User: The target is a helix-turn-helix domain containing protein from Bacillales.

Target sequence: MSHSPYKEYKLRDSRKKRVIVLEELNFLWDAPELADLAEMWQKGLDIQFIAEYFDRDPDEIILALMHLARSDRISQRKGGLLLGL

Starting nanobody, numbered sequentially along the chain: DVQLVESGGGLVQAGGSLRLSCAASGFIFDTDVLYWGRQAPGKGREWVSGIFVGDGITAYASSVKGRFTISRDNAKNTLYLQMNNLKPEDTALYYCAKRVNPDDAPGPIDEYFYWGQGTQVTVSS

A model of the two together, with the target as the first chain:
């Protein structure tokens, strides 16, 4: 059976081709900020407004809303994520 | 029908000030979220500032924070933008906007905002 060092080395390299998605985003929230975010969302404010209010990336807002939803701390609202999830 | 009518634009020297107005009708002003946006020649629309009219919560784009102030007069159904320390890069057509209420849209929403016709702001160096 012919094994080349290149083939075995290539297999190790492809195991290292994992990608951490969104790794540049800040996932940390102060608990009071997260409560404010939930309130703003329930009031119907859009993602862009909320992002500018907190000086955060809109994707960080979406991730925090996903967290709150998965924890049953917010309910669905009409319009979805584009108009309010 | 939702109507948004901007006024107060003009020509001003760099470092100057202007106050824009947006007369609003056709919706319940006191409980809505209103915005200012702008569009420079050859560019897309830029989000500038927003206000939740009921609570008075405001937000600003980083490019205008500290120079622009959004406000309203609920008795007049009027939104304002006070623009101070104006720069040539603030030259744009300024629009007020209101988010489409999904409860009032019977089908898929193709646009997310109502926009006014705009008022021109030109800042000379």
């Amino acid at each position: 059976m012919s094994h080349s060092p290149y083939k075995e080395y290539k297999l190790r390299d492809s195991r290292k081709k994992r990608v951490i998605v969104l790794e540049e985003l800040n996932f940390l929230w102060d608990a009071p900020e997260l409560a404010d975010l939930a309130e703003m969302w329930q009031k119907g404010l859009d993602i862009q407004f909320i992002a500018e209010y907190f000086d955060r990336d809109p994707d960080e807002i979406i991730l925090a809303l996903m967290h709150l939803a998965r924890s049953d701390r917010i309910s669905q609202r009409k319009g979805g994520l584009l108009l309010g999830l | 029908d939702v109507q948004l009518v901007e006024s107060g634009g003009g020509l001003v020297q760099a470092g100057g000030s202007l106050r824009l107005s947006c007369a609003a009708s056709g919706f319940i002003f006191d409980t809505d979220v209103l915005y200012w946006g702008r569009q420079a020649p050859g560019k897309g629309r830029e989000w500038v500032s927003g206000i939740f009219v009921g609570d008075g919560i405001t937000a600003y784009a980083s490019s205008v924070k500290g120079r622009f102030t959004i406000s309203r007069d609920n008795a007049k159904n009027t939104l304002y933008l006070q623009m101070n320390n104006l720069k040539p890069e603030d030259t744009a057509l300024y629009y007020c906007a209101k988010r489409v209420n999904p409860d009032d849209a019977p089908g898929p929403i193709d646009e997310y905002f109502y926009w006014g016709q705009g008022t021109q702001v030109t800042v000379s160096s």

Reply: All structures and binding outcomes here are computational predictions, not measurements.

User: The binder's Y35, in CDR1, hydrogen-bonds to target D46 and rests against D46 and F49. After Y35H, how well does it bind?

Reply: Probably less well, so the starting design remains the baseline. No reliable pose emerges, but the shorter histidine may fail to reproduce tyrosine's hydrogen bond and packing.

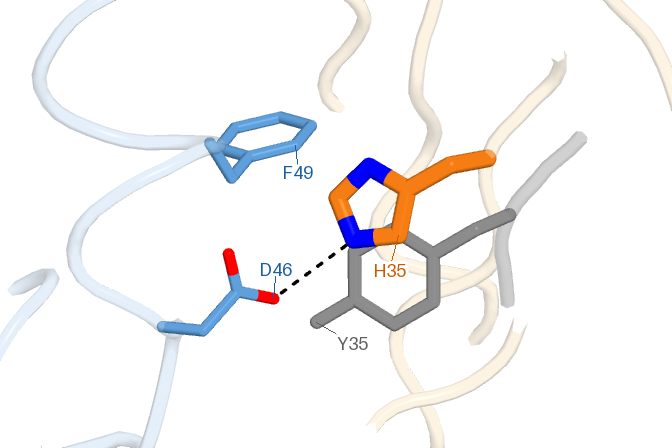
Y35H beside target D46 and F49, with the old side chain gray, the new one orange and target residues blue. In every panel, a dashed line is a polar contact in that particular model; the text counts only contacts that most of the models share.

User: Binder G50 grazes target F49, and V100 grazes target L83. Might G50W/V100F bind more poorly?

Reply: Yes, far poorer binding is expected. The mutant cannot be placed confidently. The added aromatic bulk may crowd the interface, though neither mutation can be blamed individually.

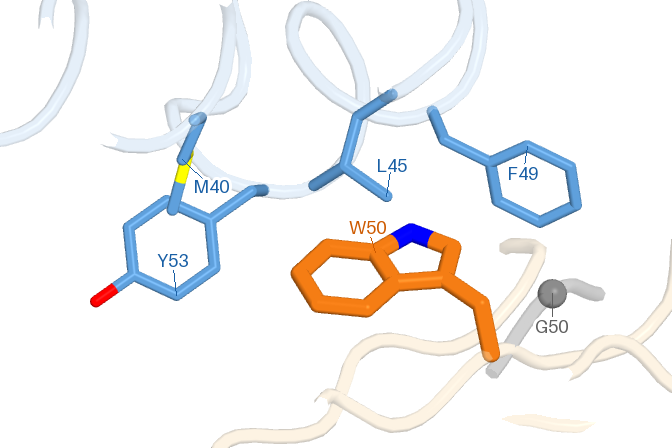
G50W with target M40, L45, F49 and Y53.

User: In CDR2, D55 forms a salt bridge with target K43, while T58 brushes target F49 and Y53. Does D55T/T58F gain or lose affinity?

Reply: It is predicted to lose affinity, and its pose is uncertain. Uncharged threonine cannot keep the salt bridge, a plausible cost, but the phenylalanine could also contribute.

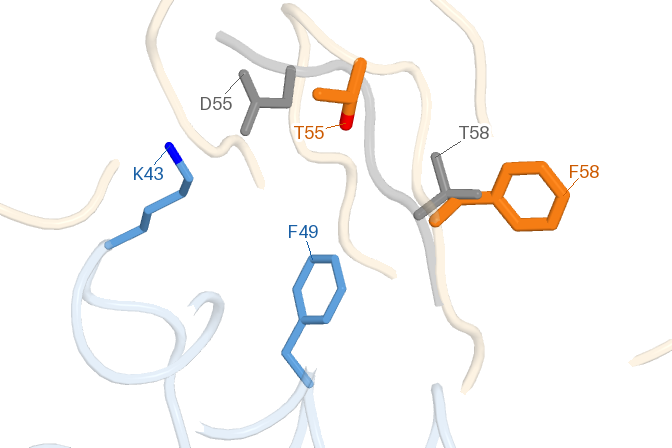
D55T/T58F with target K43 and F49.

User: P102, in CDR3, lies against target K78 and L83, and G50 just reaches target F49. Does G50E/P102Y bind more tightly?

Reply: No, predicted binding is much weaker, with no dependable pose. Both mutants replacing G50 fare very badly, suggesting little room there, although each carries a second mutation.

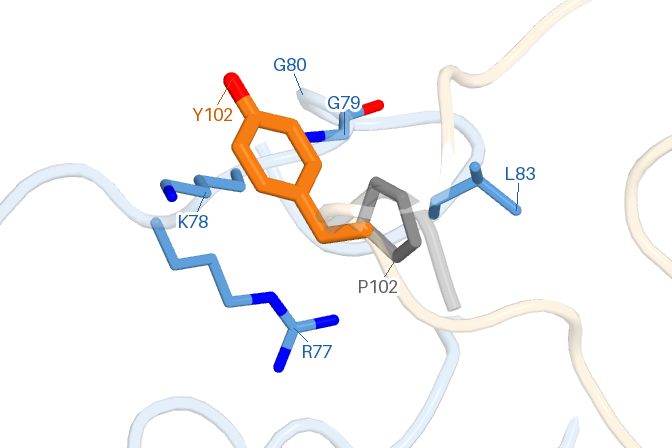
P102Y laid onto the baseline pose, with target R77, K78, G79, G80 and L83.

User: The binder's D103 only skims target K78. What is the verdict on D103G?

Reply: Neutral, by prediction, so it is not kept. Glycine makes no steady contact. Binder R99 gains a hydrogen bond to the target's K43 backbone while Y112 leaves target L83, changes that may offset each other.

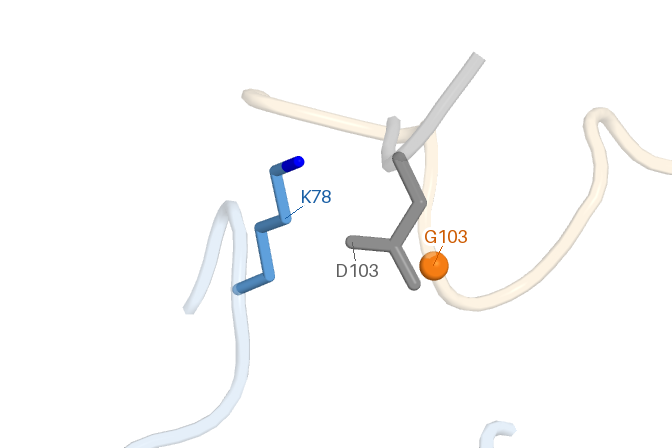
D103G with target K78.

User: V33, in CDR1, sits against target L45 and F49. How does V33F compare with the baseline?

Reply: It probably underperforms. There is no trustworthy pose to inspect, but a phenyl ring may be too large for this hydrophobic spot.

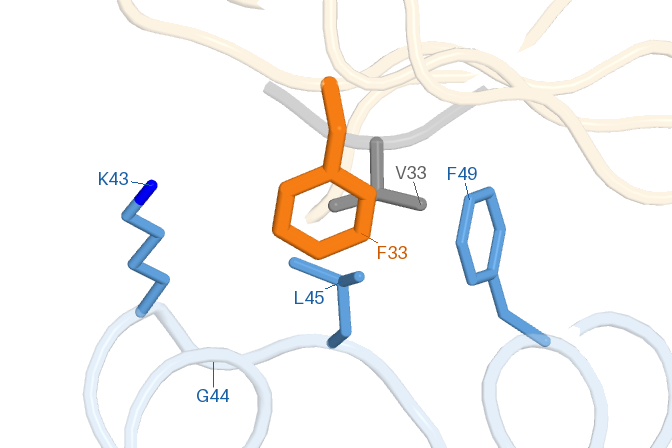
V33F with target K43, G44, L45 and F49.

User: Binder P102 meets target K78 and L83, and D103 lightly touches that lysine. How well does P102E/D103Y bind?

Reply: Probably about as well as the baseline, which stays. E102 keeps contact with target K78 but not L83, and Y103 has no steady partner. Glutamate's charge may compensate near the lysine; proline seems replaceable here.

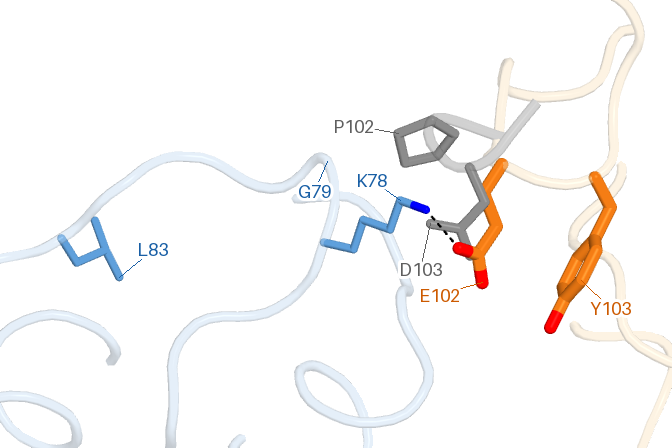
P102E/D103Y with target K78, G79 and L83.

User: F52, in CDR2, leans on target K43 and L45, while V100 scarcely reaches target L83. Should F52E/V100I bind more poorly?

Reply: No, similar binding is expected, and the baseline stands. The binder's new glutamate contacts only target L45, and I100 has no lasting contact. An aromatic ring at binder position 52 appears dispensable.

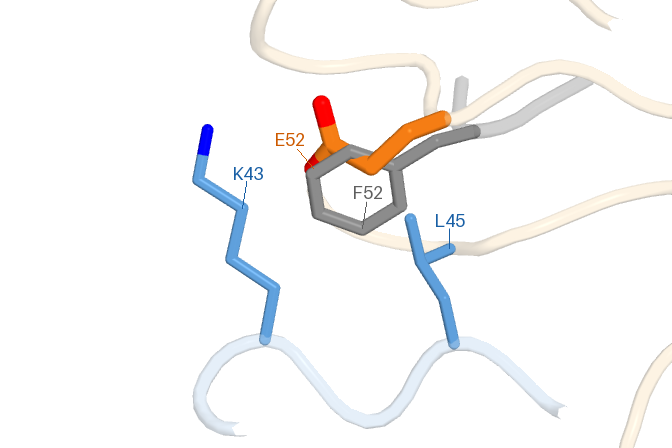
F52E with target K43 and L45.

User: F29, in CDR1, has no steady target contact, whereas F52 touches target K43 and L45. Does F29S/F52Y gain or lose affinity?

Reply: It gains predicted affinity and becomes the baseline. S29 still has no steady contact, and Y52 keeps both partners. The contact changes lie in CDR3: N101 hydrogen-bonds to the target's K43 backbone, D103 packs against target R77 and hydrogen-bonds to the K78 backbone, and Y112 loses target L83. A better-seated loop may explain the gain, but neither mutation can take sole credit.

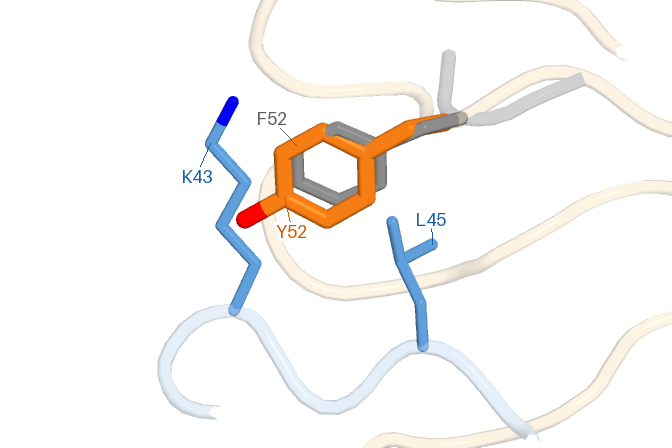
F52Y with target K43 and L45.

User: Binder T58 brushes target F49 and Y53. Does T58N tighten binding?

Reply: No, computed binding is essentially unchanged, so the baseline keeps threonine. Asparagine grazes the same pair, suggesting that either small polar residue suits this edge.

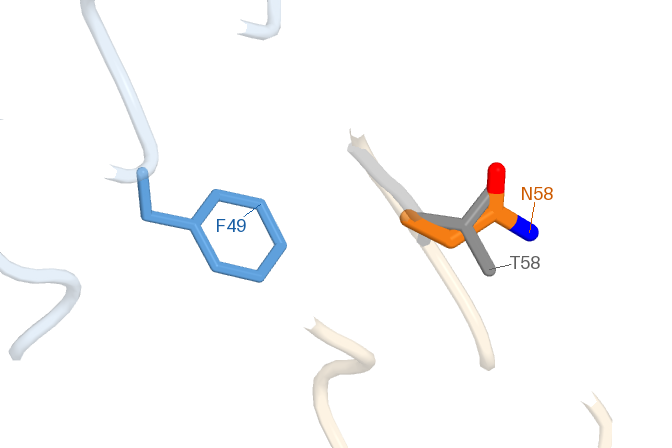
T58N with target F49.

User: Binder T31 skims target K43, and V33 now rests on target F49. What is the verdict on T31S/V33R?

Reply: Detrimental, according to the prediction. S31 makes no steady contact, while R33 trades target F49 for L45 and a hydrogen bond to the G44 backbone. Binder R99 loses its own bond to that backbone, though CDR3 gains contacts with target L83. Placing a charge beside hydrophobic residues may outweigh those gains, but T31S is not tested separately.

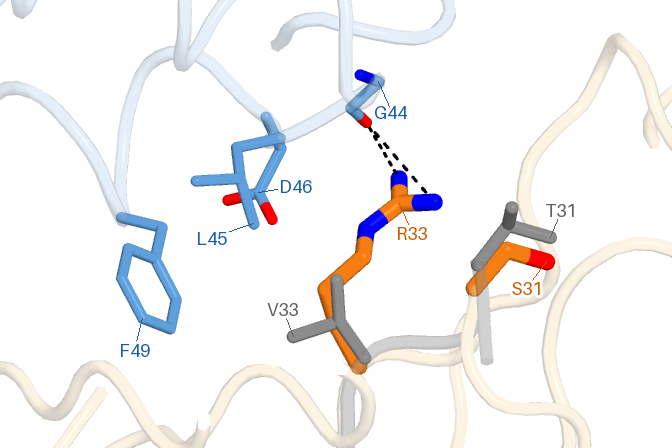
T31S/V33R with target G44, L45, D46 and F49.

User: Binder D103 now contacts target R77 and hydrogen-bonds to the K78 backbone, while G107 grazes that lysine. How does D103G/G107S compare?

Reply: It probably matches the baseline and is not carried forward. G103 only brushes target K78, and S107 has no steady partner. The contacts do not explain why losing aspartate's interactions costs so little.

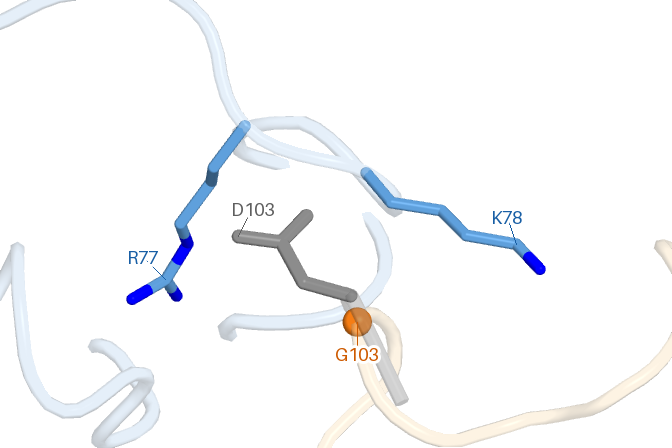
D103G with target R77 and K78.

User: I57, in CDR2, nestles against target M40, F49 and Y53, and the backbone of CDR3's A105 hydrogen-bonds to target K78. How well does I57L/A105L bind?

Reply: Probably about as well as before, leaving the baseline unchanged. L57 keeps all three partners, while L105 loses the hydrogen bond. New contacts from binder R99 and Y112 to target L83 may compensate.

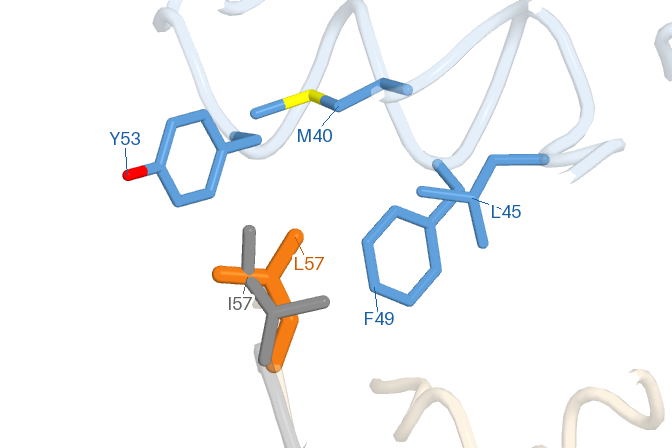
I57L with target M40, L45, F49 and Y53.

User: Binder I51 and G107 make only glancing contact with target F49 and K78, respectively. Might I51V/G107E bind more poorly?

Reply: No, binding is expected to be similar, and neither mutation is kept. V51 still grazes target F49, and E107 finds no steady partner, so both side chains seem peripheral.

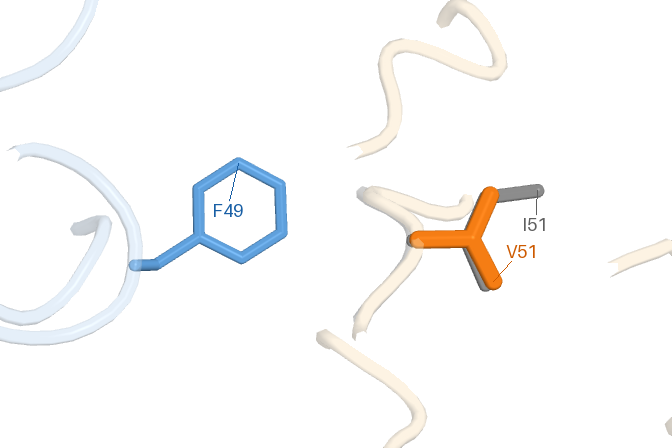
I51V with target F49.

User: Binder A105 hydrogen-bonds through its backbone to target K78. Does A105V gain or lose affinity?

Reply: It is predicted to gain affinity and joins the baseline. V105 keeps that bond. Binder P102 adds a backbone hydrogen bond to target K78 and packing against L83, and F113 reaches target G84. Binder R99 loses contact with target D46 but also escapes the like charge of target R77. Valine, branched near the backbone unlike alanine or leucine, may favor a better-fitting loop shape.

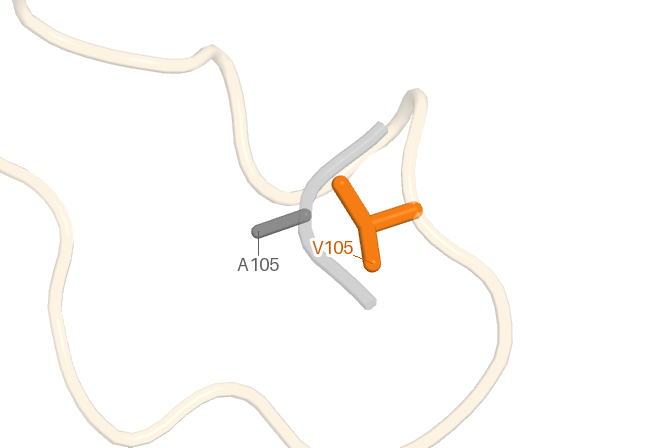
A105V, with the old binder laid onto the new pose and no target residue close enough to draw.

User: Binder V33 rests on target F49, and T58 brushes target F49 and Y53. Does V33I/T58N bind more tightly?

Reply: Yes, tighter binding is predicted, and both mutations are kept. I33 contacts target L45 as well as F49, N58 grazes the same pair as before, and binder I57 loses target F49. T58N alone is neutral on an earlier baseline, so V33I is the likelier cause. Its extra carbon may fill space without phenylalanine's bulk or arginine's charge.

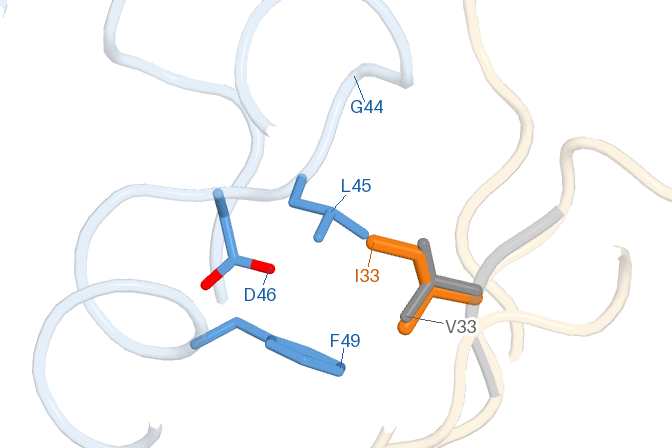
V33I with target G44, L45, D46 and F49.

User: Which design is best overall?

Reply: The F29S/V33I/F52Y/T58N/A105V mutant, predicted to be far better than the start, with a confidently modelled interface.

Its sequence: DVQLVESGGGLVQAGGSLRLSCAASGFISDTDILYWGRQAPGKGREWVSGIYVGDGINAYASSVKGRFTISRDNAKNTLYLQMNNLKPEDTALYYCAKRVNPDDVPGPIDEYFYWGQGTQVTVSS

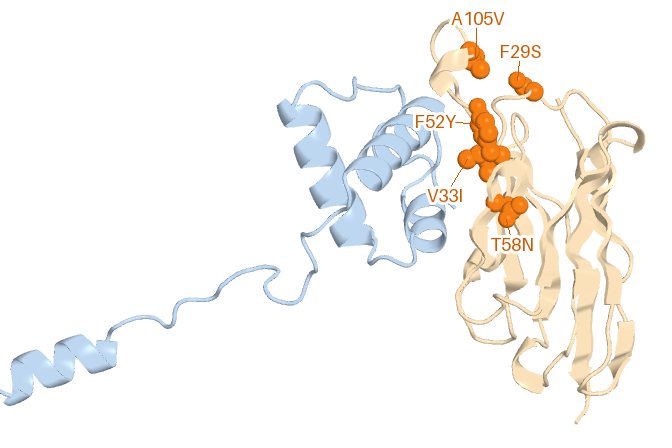
The final complex, with the target pale blue, the binder pale orange and side chains differing from the start as orange spheres.

User: What does this target want from a binder?

Reply: The predictions favor close hydrophobic packing over target L45, F49 and Y53. The binder supplies it through a medium-sized aliphatic residue at 33, isoleucine or leucine at 57, W47 and A59. Around that patch, Y35 hydrogen-bonds to target D46, D55 pairs with target K43, and Y52 lies against target K43 and L45, although its ring appears replaceable.

In CDR3, they seem to favor a suitable loop shape, helped by valine at 105. Binder R99 and N101 hydrogen-bond to the target backbone at G44 and K43, while the backbones of P102, V105 and G107 engage target K78. The binder's aromatic Y112, F113 and W115 cover the target's tail, L83 to L85.

The predictions argue against histidine at binder position 35 and phenylalanine at 33. Less certainly, because the evidence comes from paired mutations, they also disfavor arginine at 33, losing the acid at 55, and replacing G50 with a bulky or charged residue.